User: The target is UDP-N-acetylglucosamine transferase subunit ALG13 from Rhizobiaceae: MIFVTVGSVMPFNRLIETMDRWAAARPEVKVFAQIGGGDEPHHMRWARSVTPAEFADLVAKSTIIVAHAGMGSIISAAEAGKTIVILPRFASLKEHTTDHQVHTAKRFMDRPGIHVAMSDNELPEAIDAAMSSVGAAHQLLPRTAPDAFVARIRAVLLSGASARQSNQS

The starting binder is a nanobody: EVQLVESGGGLVQAGGSLGLSCSASGLTFSDAWMGWYRQAPGKQREFVARISRDGHTSYADTVKGRFTISRDNAKNTVYLQMNSLKPEDTAVYYCSSESRPFGEYWGQGTLVTVSS

Where is the site?

Model: It spans target strand residues Phe32, Arg45 and Trp46, helix residues including Glu54, Asp57, Leu58 and Lys61, and loops carrying Pro27, Glu28, Lys30, His42, His43 and Met44. All structures and outcomes here are computed, not measured. Numbering is sequential along each chain, following no antibody scheme. The best design so far is the incumbent.

User: If I introduce p.Ser58Gly and p.Phe102Leu into the binder, what happens to binding?

Model: Predicted binding increases greatly, making this variant the incumbent. The starting binder has no reliable placement. Now Leu102 in CDR3 rests against target Asp57 and Leu58, while Gly58 in CDR2 grazes target Pro27. Leucine may fit the helix better than a rigid ring, but either mutation could be responsible.

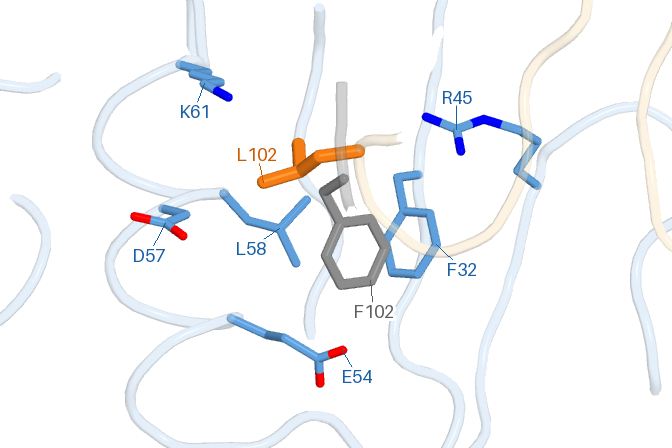
Binder p.Phe102Leu, old side chain gray and new orange, with target Phe32, Asp57, Leu58 and Lys61 in blue. The close-ups each come from a single predicted structure, whose polar contacts are dashed; the text counts only contacts that most of the models share.

User: Is the p.Trp33Tyr, p.Leu102His variant better, worse or the same as the incumbent?

Model: Far worse, by prediction. In CDR1, Trp33 spans target His42 through Arg45; tyrosine hydrogen-bonds to the Met44 backbone but loses both histidines. Binder His102 gives up leucine's helix packing and only skims target Lys61. Both mutations plausibly reduce buried surface.

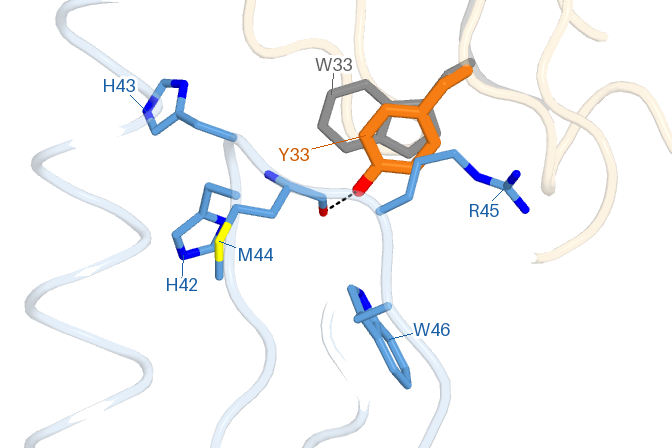
Binder p.Trp33Tyr beside target His42 through Trp46.

User: What is the net effect of p.Trp33Asp with p.Arg53Leu?

Model: A large predicted loss. The variant cannot be placed reliably, so its contacts are unknown. Binder Arg53 in CDR2 has no stable partner to lose, which casts suspicion on swapping Trp33's broad ring for a small charged group, though neither mutation is isolated.

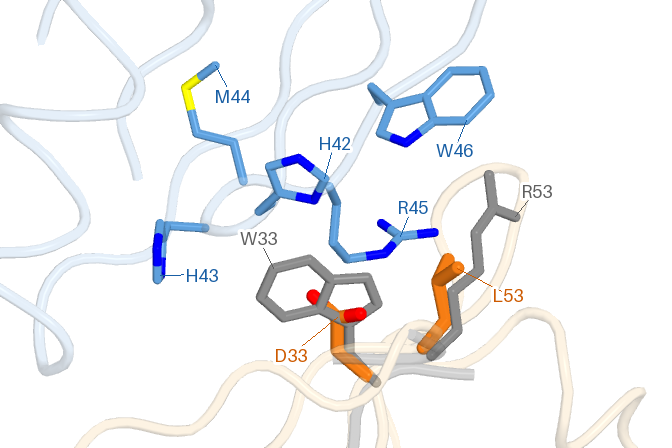
Binder p.Trp33Asp and p.Arg53Leu with target His42 through Trp46.

User: What happens to binding with p.Ser99Tyr?

Model: Modelled binding increases, and the mutation is kept. In CDR3, Ser99 makes a backbone hydrogen bond to target Arg45, which Tyr99 hardly reaches. Binder Arg100 now makes such a bond instead, and Leu102 adds packing against target Glu54. The benefit may come from the loop resettling.

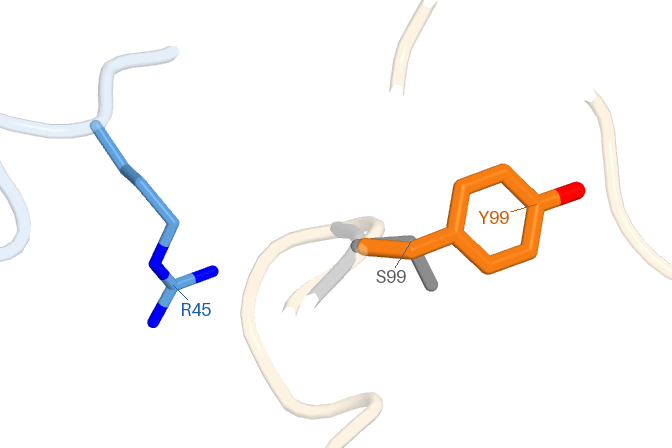
Binder p.Ser99Tyr beside target Arg45.

User: How does p.Pro101Gly with p.Leu102Tyr compare with the incumbent?

Model: It is predicted to be much worse. In CDR3, Pro101 lies against target Phe32, which glycine scarcely meets. Binder Tyr102 hydrogen-bonds to target Glu54 but loses Asp57. The binder shifts, and its Arg100 loses the bond to target Arg45. A looser loop with a bulkier tip may seat poorly.

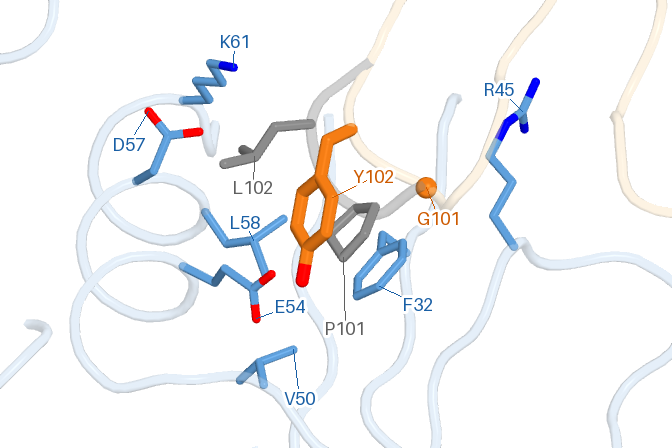
Binder p.Pro101Gly and p.Leu102Tyr with target Phe32, Glu54, Asp57 and Leu58.

User: What is the net effect of p.Trp33His and p.Ser52Asn?

Model: A large computed loss, leaving no dependable binding geometry. The incumbent's Trp33 covers target His43, Met44 and Arg45, while its Ser52 in CDR2 brushes target His42. Histidine may be too small and polar to replace tryptophan, although asparagine could contribute.

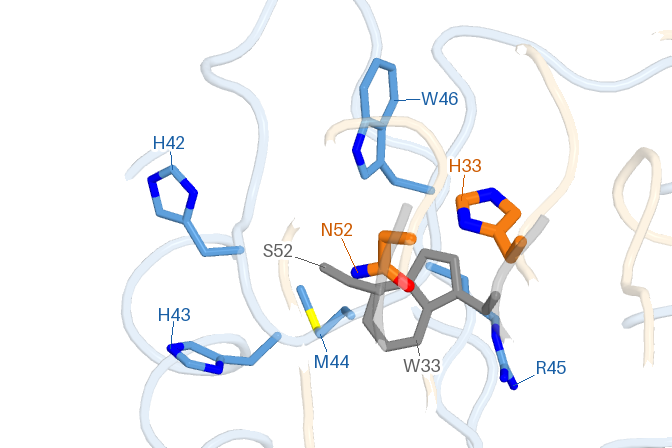
Binder p.Trp33His and p.Ser52Asn with target His42 through Trp46.

User: Suppose I introduce p.Glu98Thr and p.Arg100Leu. What happens?

Model: Predicted binding decreases sharply. Glu98 in CDR3 forms salt bridges with target Lys30 and Arg45; neutral threonine keeps only packing against Arg45. Binder Leu100 also loses the backbone hydrogen bond to that arginine. Losing the acid beside two positive charges probably hurts, but the effects cannot be separated.

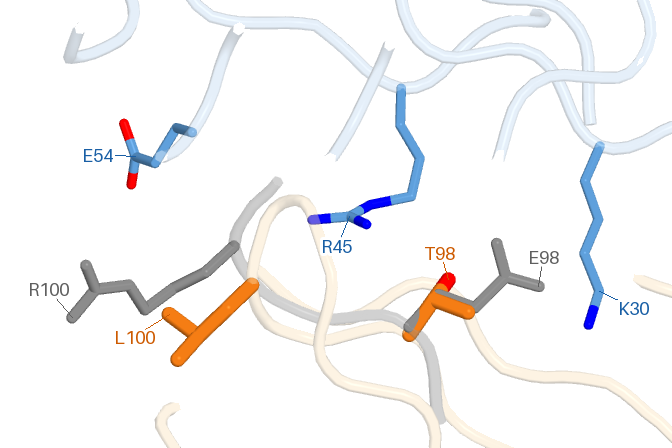
Binder p.Glu98Thr and p.Arg100Leu with target Lys30, Arg45 and Glu54.

User: Is p.His56Tyr with p.Glu98Asp better, worse or the same?

Model: Better in the predictions, so both carry forward. Tyr56 in CDR2 leans on target His42 and His43, as histidine does. The shorter binder Asp98 still contacts target Lys30 and Arg45, but keeps a salt bridge only with Lys30. These contacts do not explain the gain.

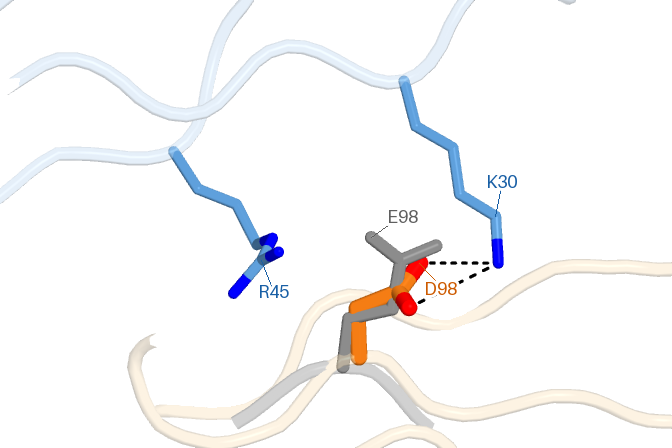
Binder p.Glu98Asp beside target Lys30 and Arg45.

User: What is the net effect of p.Pro101Val?

Model: A predicted gain, giving a new incumbent. Valine retains proline's packing against target Phe32 and Leu58 and adds Glu54, although this position's backbone hydrogen bond to target Arg45 disappears. A branched hydrophobic side chain seems to fill this largely nonpolar patch between strand and helix better.

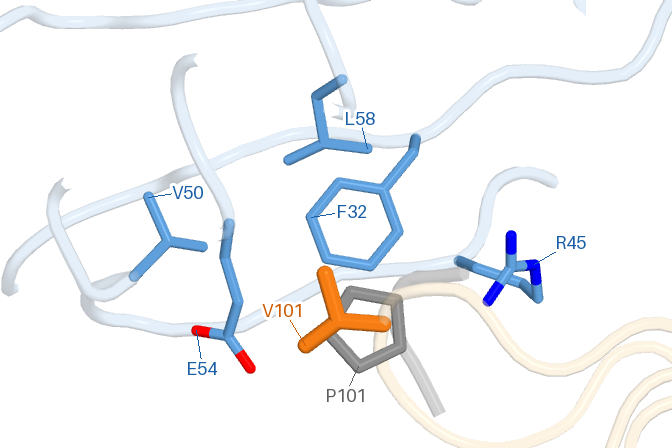
Binder p.Pro101Val with target Phe32, Arg45, Glu54 and Leu58.

User: What happens if I add p.Arg53Pro and p.Tyr56Phe?

Model: Expected binding stays roughly put, so the incumbent stands. Binder position 53 loses only a glancing contact with target Trp46, and binder Phe56 keeps both target histidines. The tyrosine hydroxyl therefore looks dispensable.

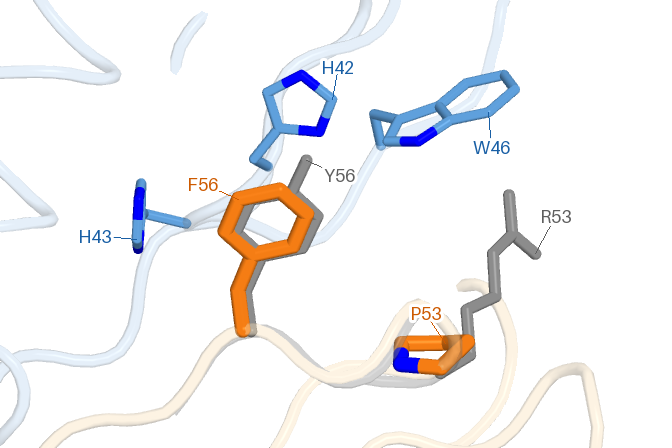
Binder p.Arg53Pro and p.Tyr56Phe with target His42, His43 and Trp46.

User: Is p.Ser52Leu better, worse or the same?

Model: Far worse, as modelled. Serine just brushes target His42, whereas leucine presses against His43, which binder Trp33 no longer contacts. A new hydrogen bond from binder Asp54 to target His42 does not compensate. The larger side chain apparently crowds tryptophan off part of its footprint.

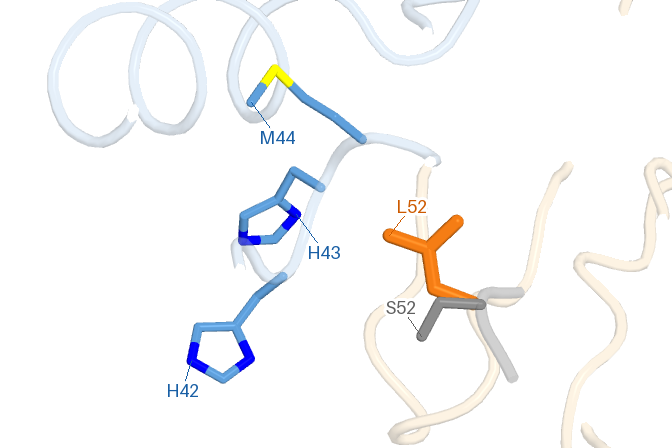
Binder p.Ser52Leu with target His42, His43 and Met44.

User: What is the net result of p.Arg100Gly plus p.Leu102Phe?

Model: A large loss in predicted binding. Glycine drops the backbone hydrogen bond to target Arg45, perhaps because the loop becomes more flexible. Phenylalanine keeps target Glu54 and Asp57 but loses Leu58, its hydrophobic partner on the helix. Either change could matter.

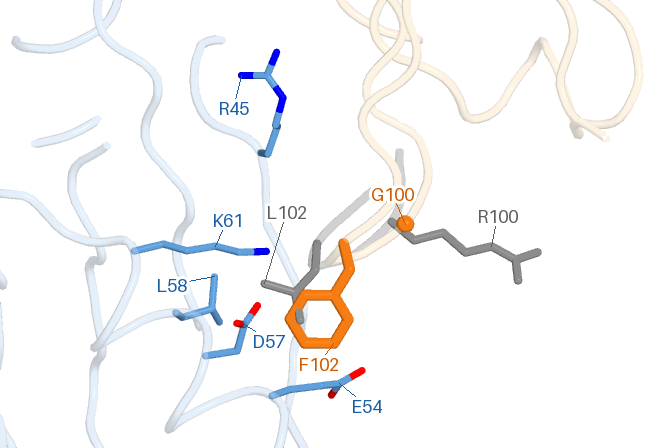
Binder p.Arg100Gly and p.Leu102Phe with target Arg45, Glu54, Asp57 and Leu58.

User: What happens to binding with p.Arg100Glu?

Model: Computed binding stays about level, and the mutation is not kept. Glutamate preserves the backbone hydrogen bond to target Arg45 despite the reversed charge, suggesting that main-chain placement matters more here than side-chain charge.

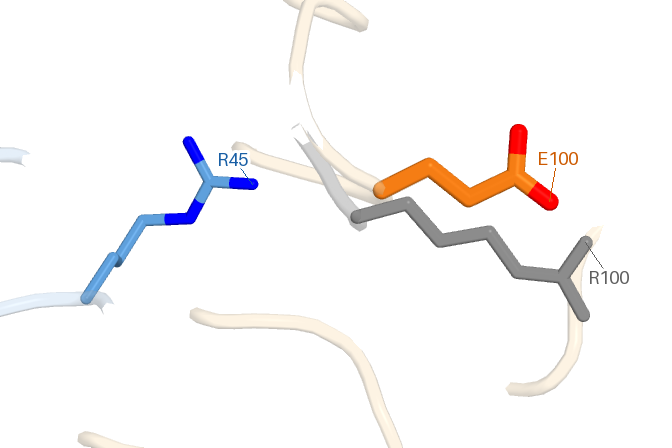
Binder p.Arg100Glu beside target Arg45.

User: How does p.Gly58His with p.Leu102Ser compare with the incumbent?

Model: Worse, by prediction. Binder His58 packs against target Pro27 and His43, hydrogen-bonding to the latter. However, binder Arg50 loses its Pro27 packing, and binder Tyr56 trades His43 packing for a hydrogen bond to target His42. Ser102 replaces leucine's helix packing with a backbone hydrogen bond to target Lys61. The new polar contacts seem not to repay the lost packing.

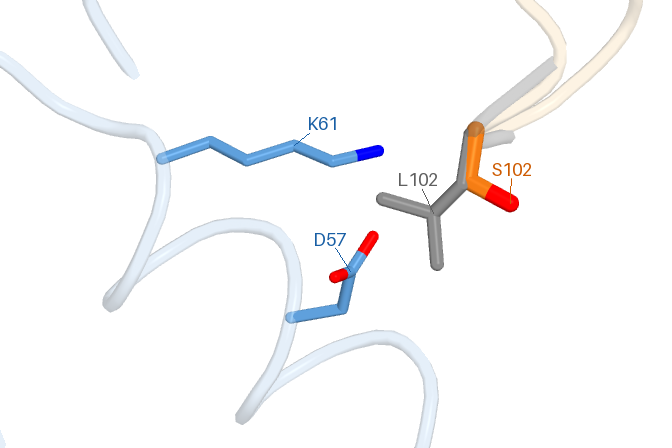
Binder p.Leu102Ser with target Asp57 and Lys61, the old binder overlaid on the new pose.

User: What is the net effect of p.Tyr59Lys?

Model: Essentially none is predicted, so the incumbent remains. Either side chain at this CDR2 position only skims target Pro27, suggesting a peripheral role. Binder Leu102 picks up contact with target Lys61 without evident benefit.

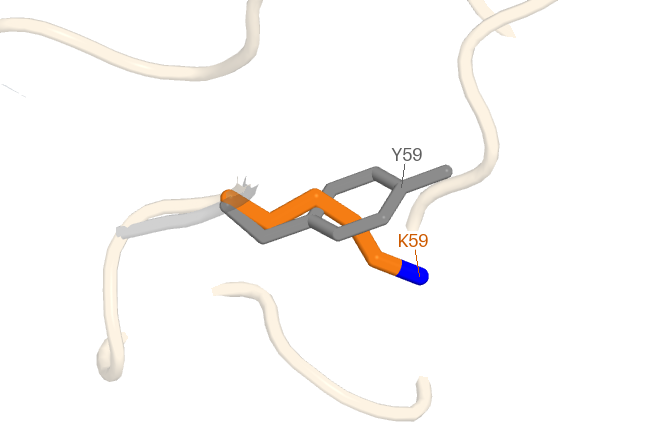
Binder p.Tyr59Lys, with no target residue near enough to draw.

User: If I introduce p.Tyr56Leu, what happens?

Model: Predicted binding stays about the same, and tyrosine is retained. Leucine also lies against target His42 and His43, so this contact appears to need some bulk but no aromatic ring.

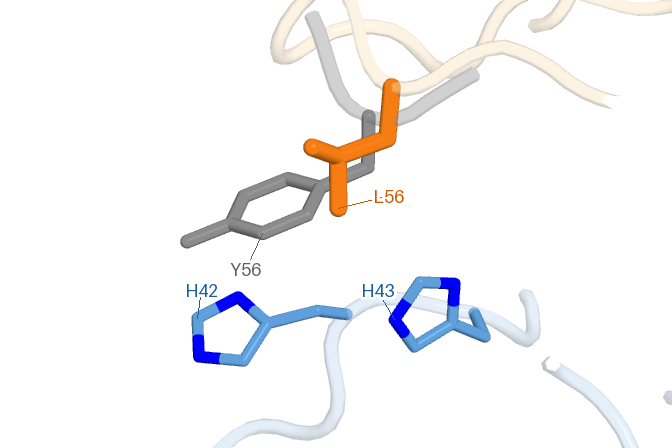
Binder p.Tyr56Leu beside target His42 and His43.

User: Is p.Gly58Leu with p.Leu102Tyr better, worse or the same?

Model: Far worse in the predictions, with no trustworthy placement. The incumbent's Gly58 grazes target Pro27, and its Leu102 sits against target Glu54, Asp57 and Leu58. Extra bulk at either position may disrupt the fit.

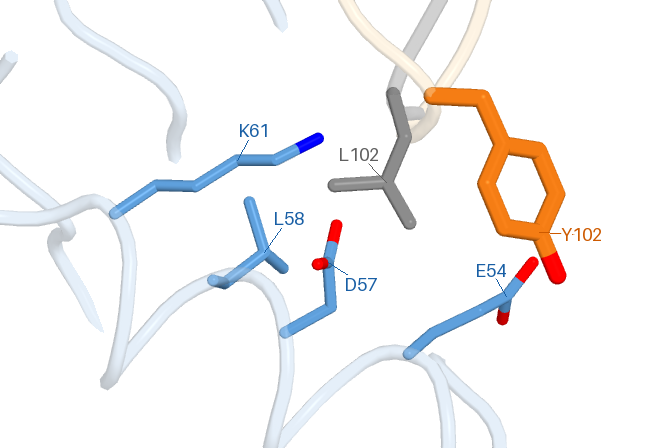
Binder p.Leu102Tyr with target Glu54, Asp57, Leu58 and Lys61.

User: Which design is best overall?

Model: The incumbent, predicted to bind far better than the start, carries p.His56Tyr, p.Ser58Gly, p.Glu98Asp, p.Ser99Tyr, p.Pro101Val and p.Phe102Leu. Its interface is modelled with confidence.

Its sequence is: EVQLVESGGGLVQAGGSLGLSCSASGLTFSDAWMGWYRQAPGKQREFVARISRDGYTGYADTVKGRFTISRDNAKNTVYLQMNSLKPEDTAVYYCSSDYRVLGEYWGQGTLVTVSS

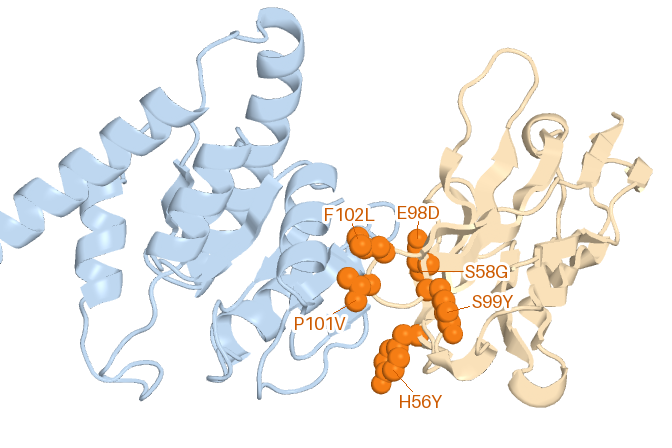
The final complex, target pale blue and binder pale orange, with side chains that differ from the start as orange spheres.

User: What does this target want from a binder?

Model: The predictions favor moderately sized aliphatic side chains in CDR3: Val101 against target Phe32, Glu54 and Leu58, and Leu102 along the same helix. They also favor an acid at binder position 98 facing target Lys30 and Arg45, and Tyr99 beside a residue at 100, arginine or glutamate, that keeps the backbone hydrogen bond to target Arg45.

Across the site, they favor binder Trp33 spread over target His43, Met44 and Arg45, with small residues at binder positions 52 and 58. Tyrosine, phenylalanine or leucine at binder position 56 can cover the target histidines. Other binder contacts are present but untested by mutation: framework Phe47 on target Pro27 and Glu28, Arg50 hydrogen-bonded to the target Pro27 backbone, and Glu104 in a salt bridge with target Lys30.

The clearest thing the predictions disfavor is leucine's bulk at binder position 52. They also disfavor variants that replace Trp33, neutralize 98, enlarge 58, put glycine or leucine at 100 or glycine at 101, or make 102 aromatic or polar, though that evidence all comes from paired mutations.